# Shaping a minibinder against a polyketide cyclase

The target is a polyketide cyclase from Actinomycetes, possibly a single domain of it. Its binding site combines hydrophobic strands and helices with loops and several charged side chains.

Target sequence: MILACTPEVAFDYLSDHRAELEWNPKCQSMEKLTDGPVGLGTRYKAKWKGSPYIEMETVAFDRPRSWTMHNGGPLEVTFTCHLEPVQDGTRLDAVFEPTPHGWLRLAFPLFLVMLRRDEKANMGHLARAVRRRAGAAPAS

Starting binder, 67 residues: SYLSKEGAHFYFYKFLRKLLKKKKGNKKELKKIINKFRVNREVFVFLMKDELGSEEEAEKLFDEVMN

Computed backbone of the complex, before any changes:
């Protein structure tokens, strides 16, 4: 997606994951656990709708181009954001690499297909819910 | 297409909750699931507190299963 700002502005805002409380309506809590500036090794205690509290850490930090977050636990996730300057602003690309533990490890590709099917069904419900509420804040 | 990190967490933990609830009366099976999925005490309480009635009851069961 395209952001109407420079890569440096986008990076400084988005790489501090406490900003999710402002732009992500599914983010219920985001607490920075480490002292000092946001960067490599910064840790957060996060909660999104339907999740437990999850501890995540910044494991790569290449201002203003990219950063990577990692969490352990039953669903291990590596999440990398890339920023590229373009004519009309900054392009944001996200790479999402989930690794479940347990029995789903062997059938994870099939599990992802099932999640996408369920997400499509939920999109219909979401569209109807948004129409009823009128004026829901745009997602970033 | 778009599969957000919070969406993946949502559906995964929904599935894991169903699995644990199905086995709530079987400590041996609960222990197998907890170990295989690397469920810690806090995650187990989050998943099972409503089924077991309270956080305290979920903590008690986890400690009994893992002890």
């Amino acid at each position: 997606m395209i952001l109407a700002c420079t890569p440096e502005v986008a990076f400084d805002y988005l790489s501090d994951h406490r900003a999710e409380l402002e732009w992500n309506p599914k983010c219920q809590s985001m607490e920075k656990l480490t002292d000092g500036p946001v960067g490599l090794g910064t840790r957060y205690k996060a909660k999104w709708k339907g999740s437990p509290y999850i501890e995540m850490e910044t494991v790569a930090f290449d201002r203003p181009r990219s950063w990577t977050m990692h969490n352990g636990g039953p669903l291990e996730v590596t999440f990398t954001c890339h920023l590229e300057p373009v004519q009309d602003g900054t392009r944001l690309d996200a790479v999402f690499e989930p690794t479940p533990h347990g029995w789903l490890r062997l059938a994870f590709p099939l599990f992802l297909v099932m999640l996408r099917r369920d997400e499509k069904a939920n999109m219909g419900h979401l569209a109807r819910a948004v129409r009823r509420r009128a004026g829901a804040a745009p997602a970033s | 297409s778009y599969l957000s990190k919070e969406g993946a967490h949502f559906y995964f933990y929904k599935f894991l909750r169903k699995l644990l609830k199905k086995k709530k009366g079987n400590k041996k099976e609960l222990k197998k699931i907890i170990n295989k999925f690397r469920v810690n005490r806090e995650v187990f309480v989050f998943l099972m507190k409503d089924e077991l009635g309270s956080e305290e009851e979920a903590e008690k069961l986890f400690d009994e299963v893992m002890n």

All structures and binding effects here are computed, not measured, and may be mistaken. Each candidate modifies the parent, the best design so far, and only improvements are carried forward.

## Binder helices and target loops

Problem: If we introduce E42Q in helix 3, should we expect improvement?

Solution: No, expect no meaningful difference. Binder Glu42 has no lasting contact, and neutral glutamine only grazes target Pro52 and Tyr53.

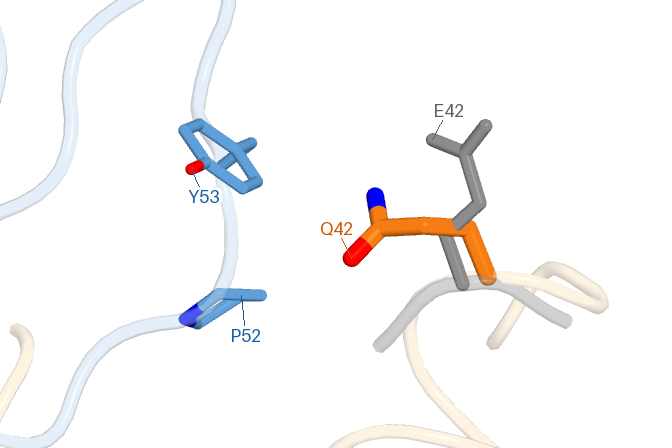
E42Q near target Pro52 and Tyr53, with the old side chain gray, the new orange and target residues blue. Only one of the repeated predictions is pictured each time, with dashes for its possible hydrogen bonds; some don't hold up in repeat predictions, and the text doesn't count them.

Problem: Good or bad for binding: E6M, in helix 1?

Solution: Bad, by prediction. Methionine still touches target Trp48 but loses Lys26 and glutamate's hydrogen bond to Asn24, suggesting this spot prefers a polar partner. Binder Lys5 also loses its salt bridge to target Glu20.

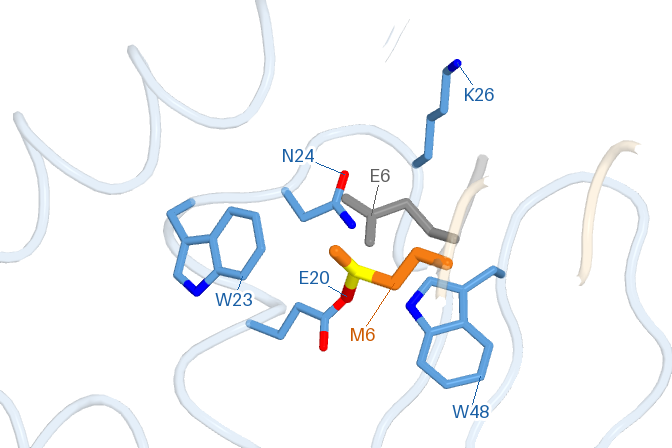
E6M near target Asn24, Lys26 and Trp48.

Problem: Does F37Y, in helix 2, bind less or more avidly than the parent?

Solution: More avidly, in prediction, so it becomes the parent. Tyrosine keeps target His101 but releases Gly102 and Trp103, and a neighboring backbone hydrogen bond disappears. The benefit may lie elsewhere: binder Ser1 now hydrogen-bonds to target Glu119, while binder Tyr2 and Ala8 reach target Ala94 and Leu115, respectively.

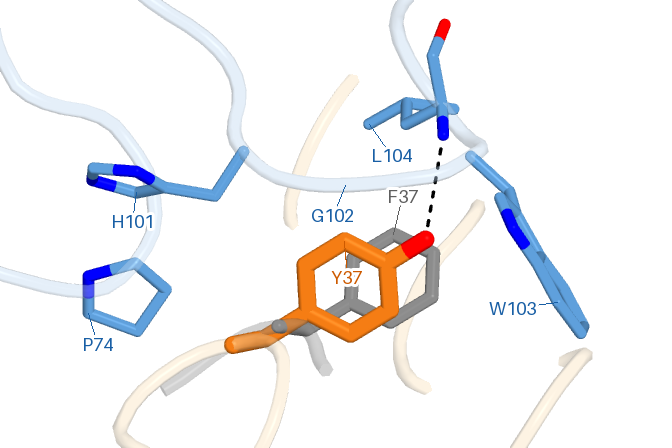
F37Y near target His101, Gly102 and Trp103.

Problem: True or false: adding E42Q to this new parent alters binding.

Solution: False; it is expected to bind about as well. Neither side chain steadily engages the target.

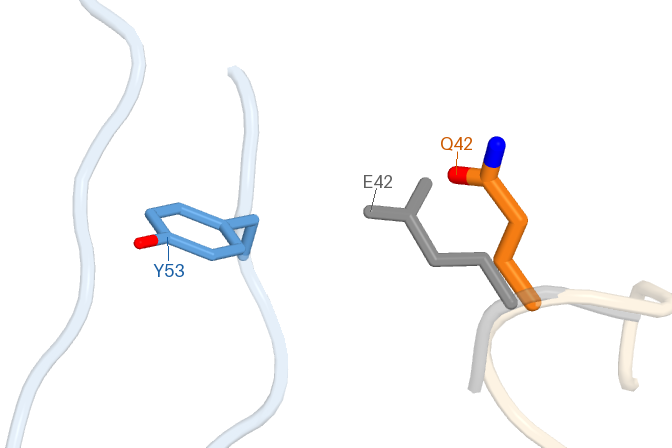
E42Q near target Tyr53.

## The binder's N-terminal loop and first helix

Problem: Should we expect improvement from Y2A, F12H, F15V and Y37K together?

Solution: No, expect a steep decline, with no reliable bound arrangement. Binder Tyr2 loses the ring that lies against target Trp23, Phe79 and Ala94, and binder Phe12 turns polar beside target Leu75 and Leu104. Reduced hydrophobic packing is plausible, but no single change can be blamed.

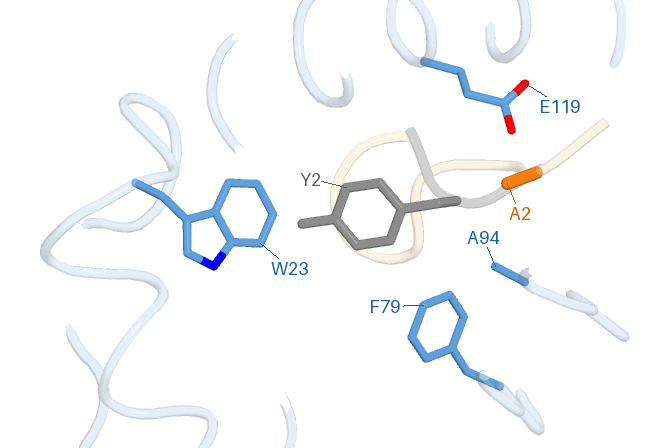
Y2A near target Trp23, Phe79 and Ala94.

Problem: Good or bad for binding: L3F, K5A, F15W and N40D?

Solution: Good, by prediction, and all four pass to the new parent. Where binder Leu3 has no stable partner, phenylalanine reaches a hydrophobic cluster of target Met1, Leu92, Ala94 and Leu126. Binder Ala5 stays against target Trp48 and Phe79 but gives up the salt bridge to Glu20, which now hydrogen-bonds to binder Ser4. Binder position 15 trades target Leu104 for Trp103, while position 40 remains unengaged. Filling the cluster may help, though the changes share the credit.

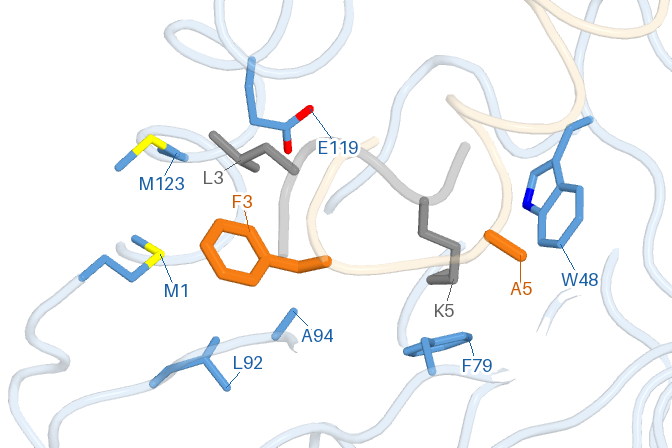
L3F and K5A near target Met1, Trp48, Phe79, Leu92 and Ala94.

Problem: Does a candidate with Y2K, E6Y, H9L and R17N bind less or more avidly?

Solution: Far less avidly, in prediction, and its placement is uncertain. In the parent, binder Tyr2, Glu6 and His9 hydrogen-bond to the target's Ala94 backbone, Asn24 and Asn71, respectively. Replacing them together probably disrupts too much.

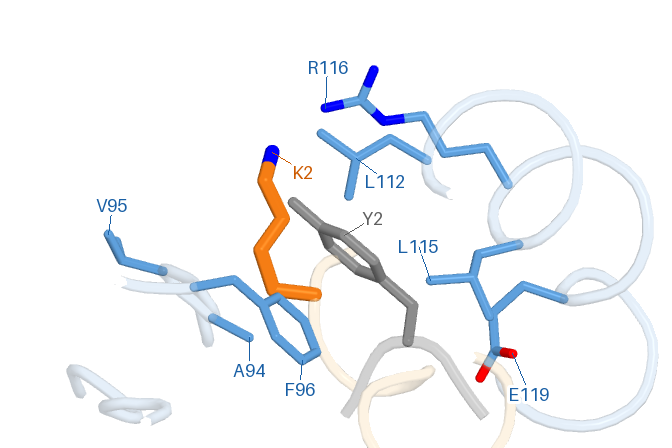
Y2K laid onto the parent's pose, near target Ala94, Phe96 and Glu119.

Problem: True or false: with H9Y, the binder holds the target as well as the parent does.

Solution: False; it is predicted to bind less well. Tyrosine preserves histidine's packing with target Trp48, Ile54, Leu75 and Val77 and its bond to Asn71. However, binder Ser4 loses target Glu20 and Trp23, so the larger ring may displace the N-terminal loop.

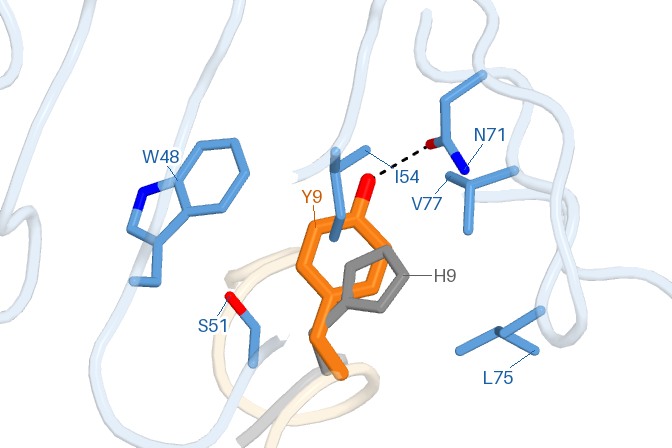
H9Y near target Trp48, Ile54 and Asn71.

Problem: If we introduce F12M, should we expect improvement?

Solution: No, expect a large decline. Methionine retains target Leu75 and Leu104 and exchanges Pro74 for Phe111. Aromatic rings stack well against proline, so shape may matter here beyond hydrophobicity.

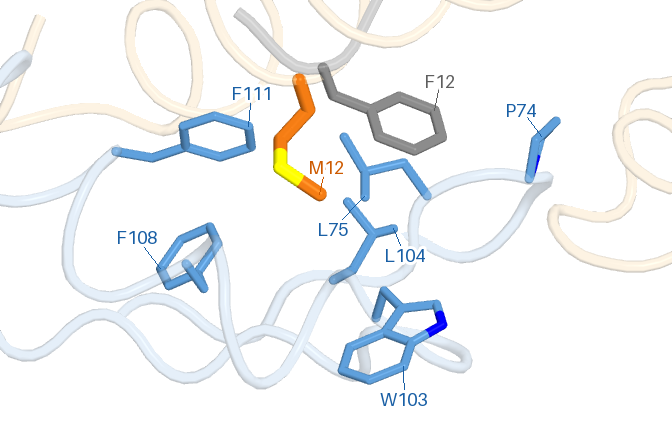
F12M near target Pro74, Leu75, Leu104 and Phe111.

Problem: Good or bad for binding: F3M, H9M, F10Y and W15I?

Solution: Very bad, by prediction. Binder Met3 leaves the hydrophobic cluster, and binder Met9 loses target Ile54, Val77 and the Asn71 bond. Either could matter. Binder Tyr10 meets target Gly50, and position 15 returns from target Trp103 to Leu104.

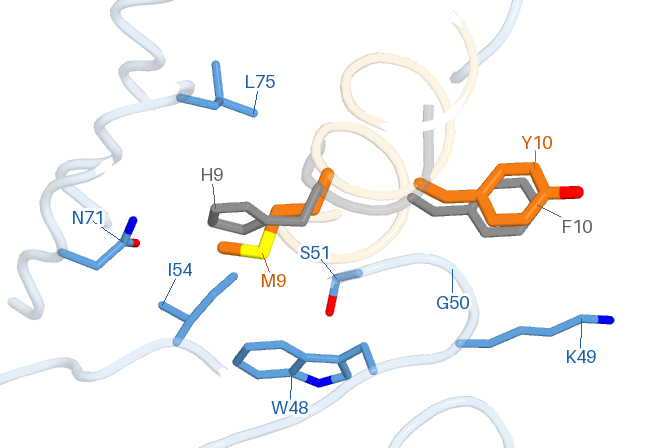
H9M and F10Y near target Trp48, Gly50 and Asn71.

Problem: Can you tell whether E6Y, F10K, V39I and M48L make binding less or more avid?

Solution: Much less avid, as modelled. Binder Lys10 gains a salt bridge to target Asp118, but binder Tyr6 lacks the bond to target Asn24. That loss echoes E6M, although the other changes, even with little target contact, could contribute.

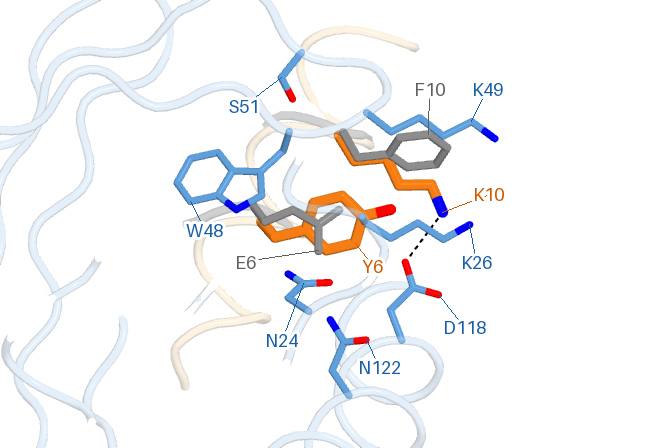
E6Y and F10K near target Asn24, Lys26 and Asp118.

Problem: True or false: F3R, S4A, A5V and E6Q together strengthen binding.

Solution: False; expect much weaker binding. Binder Arg3 abandons the hydrophobic cluster, a poor home for a charge, and hydrogen-bonds to target Asn24 and Asn122. Binder positions 4 and 6 also lose their bonds to target Glu20 and Asn24.

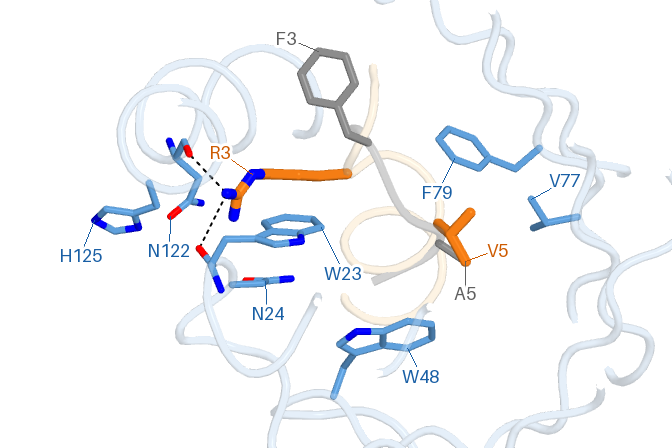
F3R and A5V near target Asn24, Trp48, Phe79 and Asn122.

Problem: Should we expect F3M, H9M, W15F and F46Y to improve the binder?

Solution: No, expect a sharp decline. Binder Tyr46 adds a hydrogen bond to the backbone of target Ser51, but the methionines again forfeit the target's hydrophobic cluster and Asn71, which may outweigh that gain.

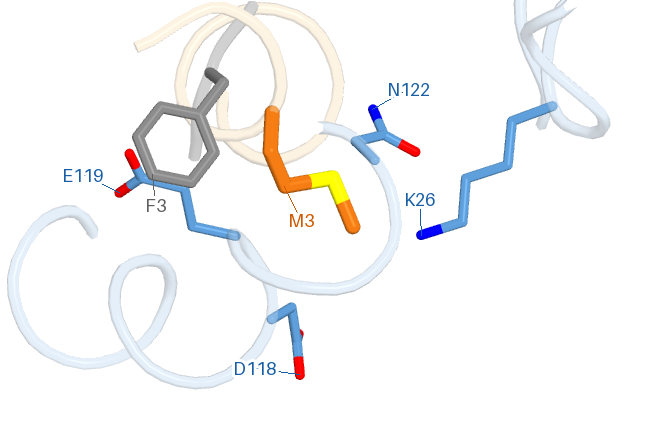
F3M near target Glu119 and Asn122, with the old binder laid onto the new pose.

Problem: Good or bad for binding: F3W alone?

Solution: Bad, by prediction. Tryptophan loses phenylalanine's contacts with target Met1, Leu92, Ala94 and Leu126 and merely brushes Trp23 and Phe79. Its shape seems to fit the cluster poorly.

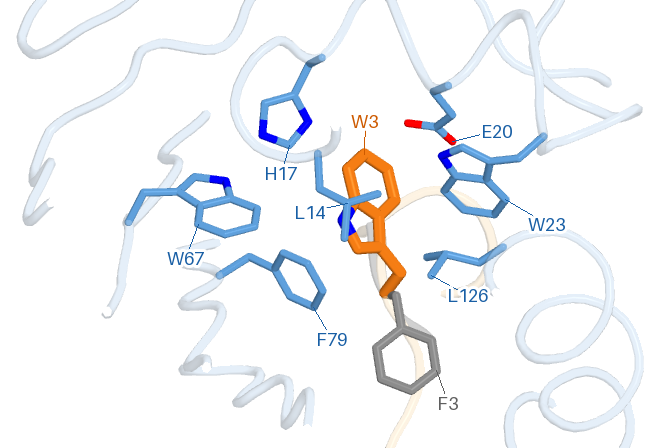
F3W near target Trp23, Phe79 and Leu126.

## Around target Gly50, Ser51 and Pro52

Problem: Does Y13V, in helix 1, bind less or more avidly than the parent?

Solution: Far less avidly, in prediction, with no dependable binding geometry. Binder Tyr13 spans target Ser51, Pro52 and Pro74, and the short, branched valine probably cannot bridge those loops.

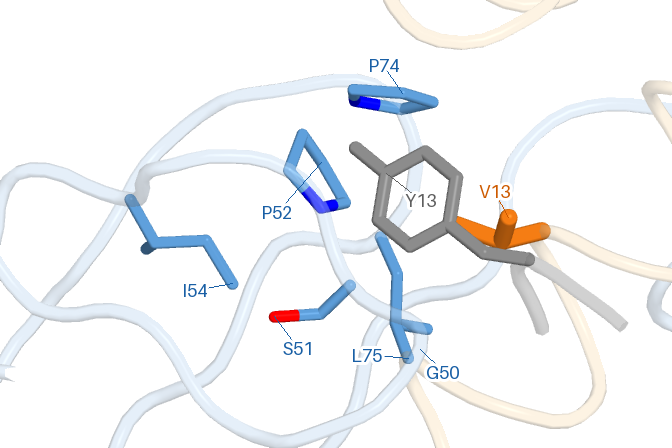
Y13V near target Ser51, Pro52 and Pro74.

Problem: True or false: with S1Y, E6Q, F10N and F12L, binding matches the parent's.

Solution: False; predicted binding is far weaker, and no convincing complex emerges. The changes replace binder Ser1 and Glu6, which bond to target Glu119 and Asn24, and remove a ring beside target Pro74. Their effects cannot be separated.

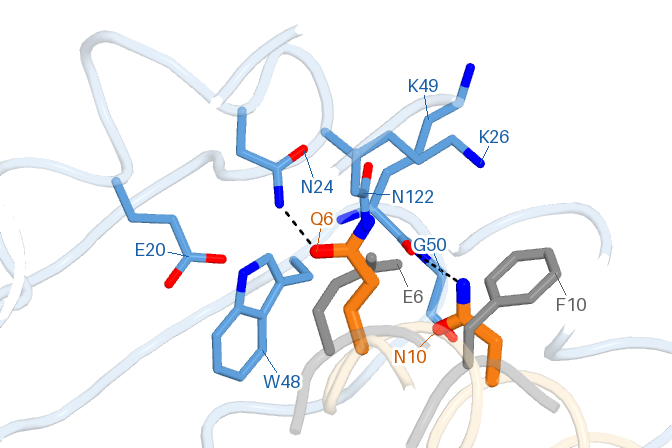
E6Q and F10N near target Asn24, Trp48 and Gly50.

Problem: If we introduce F46D in helix 3, should we expect improvement?

Solution: No, expect a decline. Phenylalanine covers target Gly50, Ser51 and Pro52, whereas aspartate reaches only Pro52. New hydrogen bonds from binder His9 and Arg17 to this loop apparently do not make up for the ring.

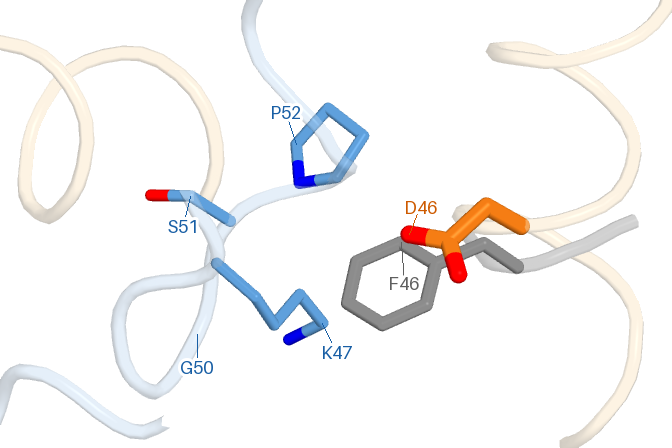
F46D near target Gly50, Ser51 and Pro52.

## The whole interface

The best design carries L3F, K5A, F15W, F37Y and N40D. It is predicted to bind far better than the starting binder, with a confidently modelled interface.

Final sequence: SYFSAEGAHFYFYKWLRKLLKKKKGNKKELKKIINKYRVDREVFVFLMKDELGSEEEAEKLFDEVMN

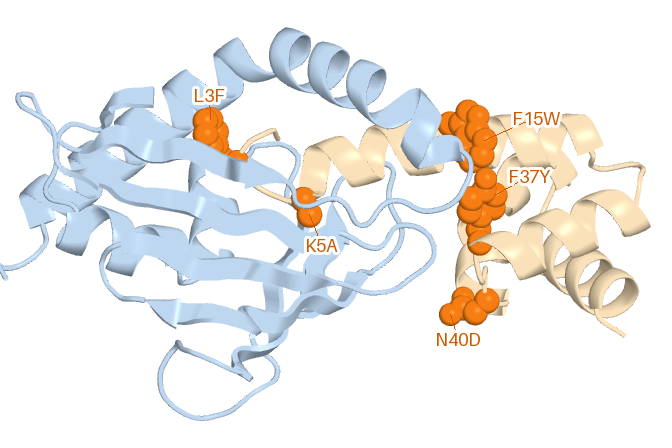
The final complex, with the target pale blue, the binder pale orange and changed side chains as orange spheres.

The predictions favor well-fitted aromatic rings on the binder: Phe3 in the cluster around target Leu92, Phe12 against target Pro74 and Leu75, and Tyr13 and Phe46 against target Pro52. They also favor binder Tyr37, which ends up hydrogen-bonded to target Trp103. Binder Ala5 and Trp15 are supported only as part of a group.

Among polar contacts, the predictions favor binder Glu6 paired with target Asn24, and compact binder His9 with target Asn71. The preferred design also ties binder Ser1 and Tyr2 to target Glu119, and binder Ser4 to target Glu20.

They argue against enlarging the rings at binder positions 3 and 9, removing those at 12, 13 and 46, or sacrificing the bond from position 6 to target Asn24.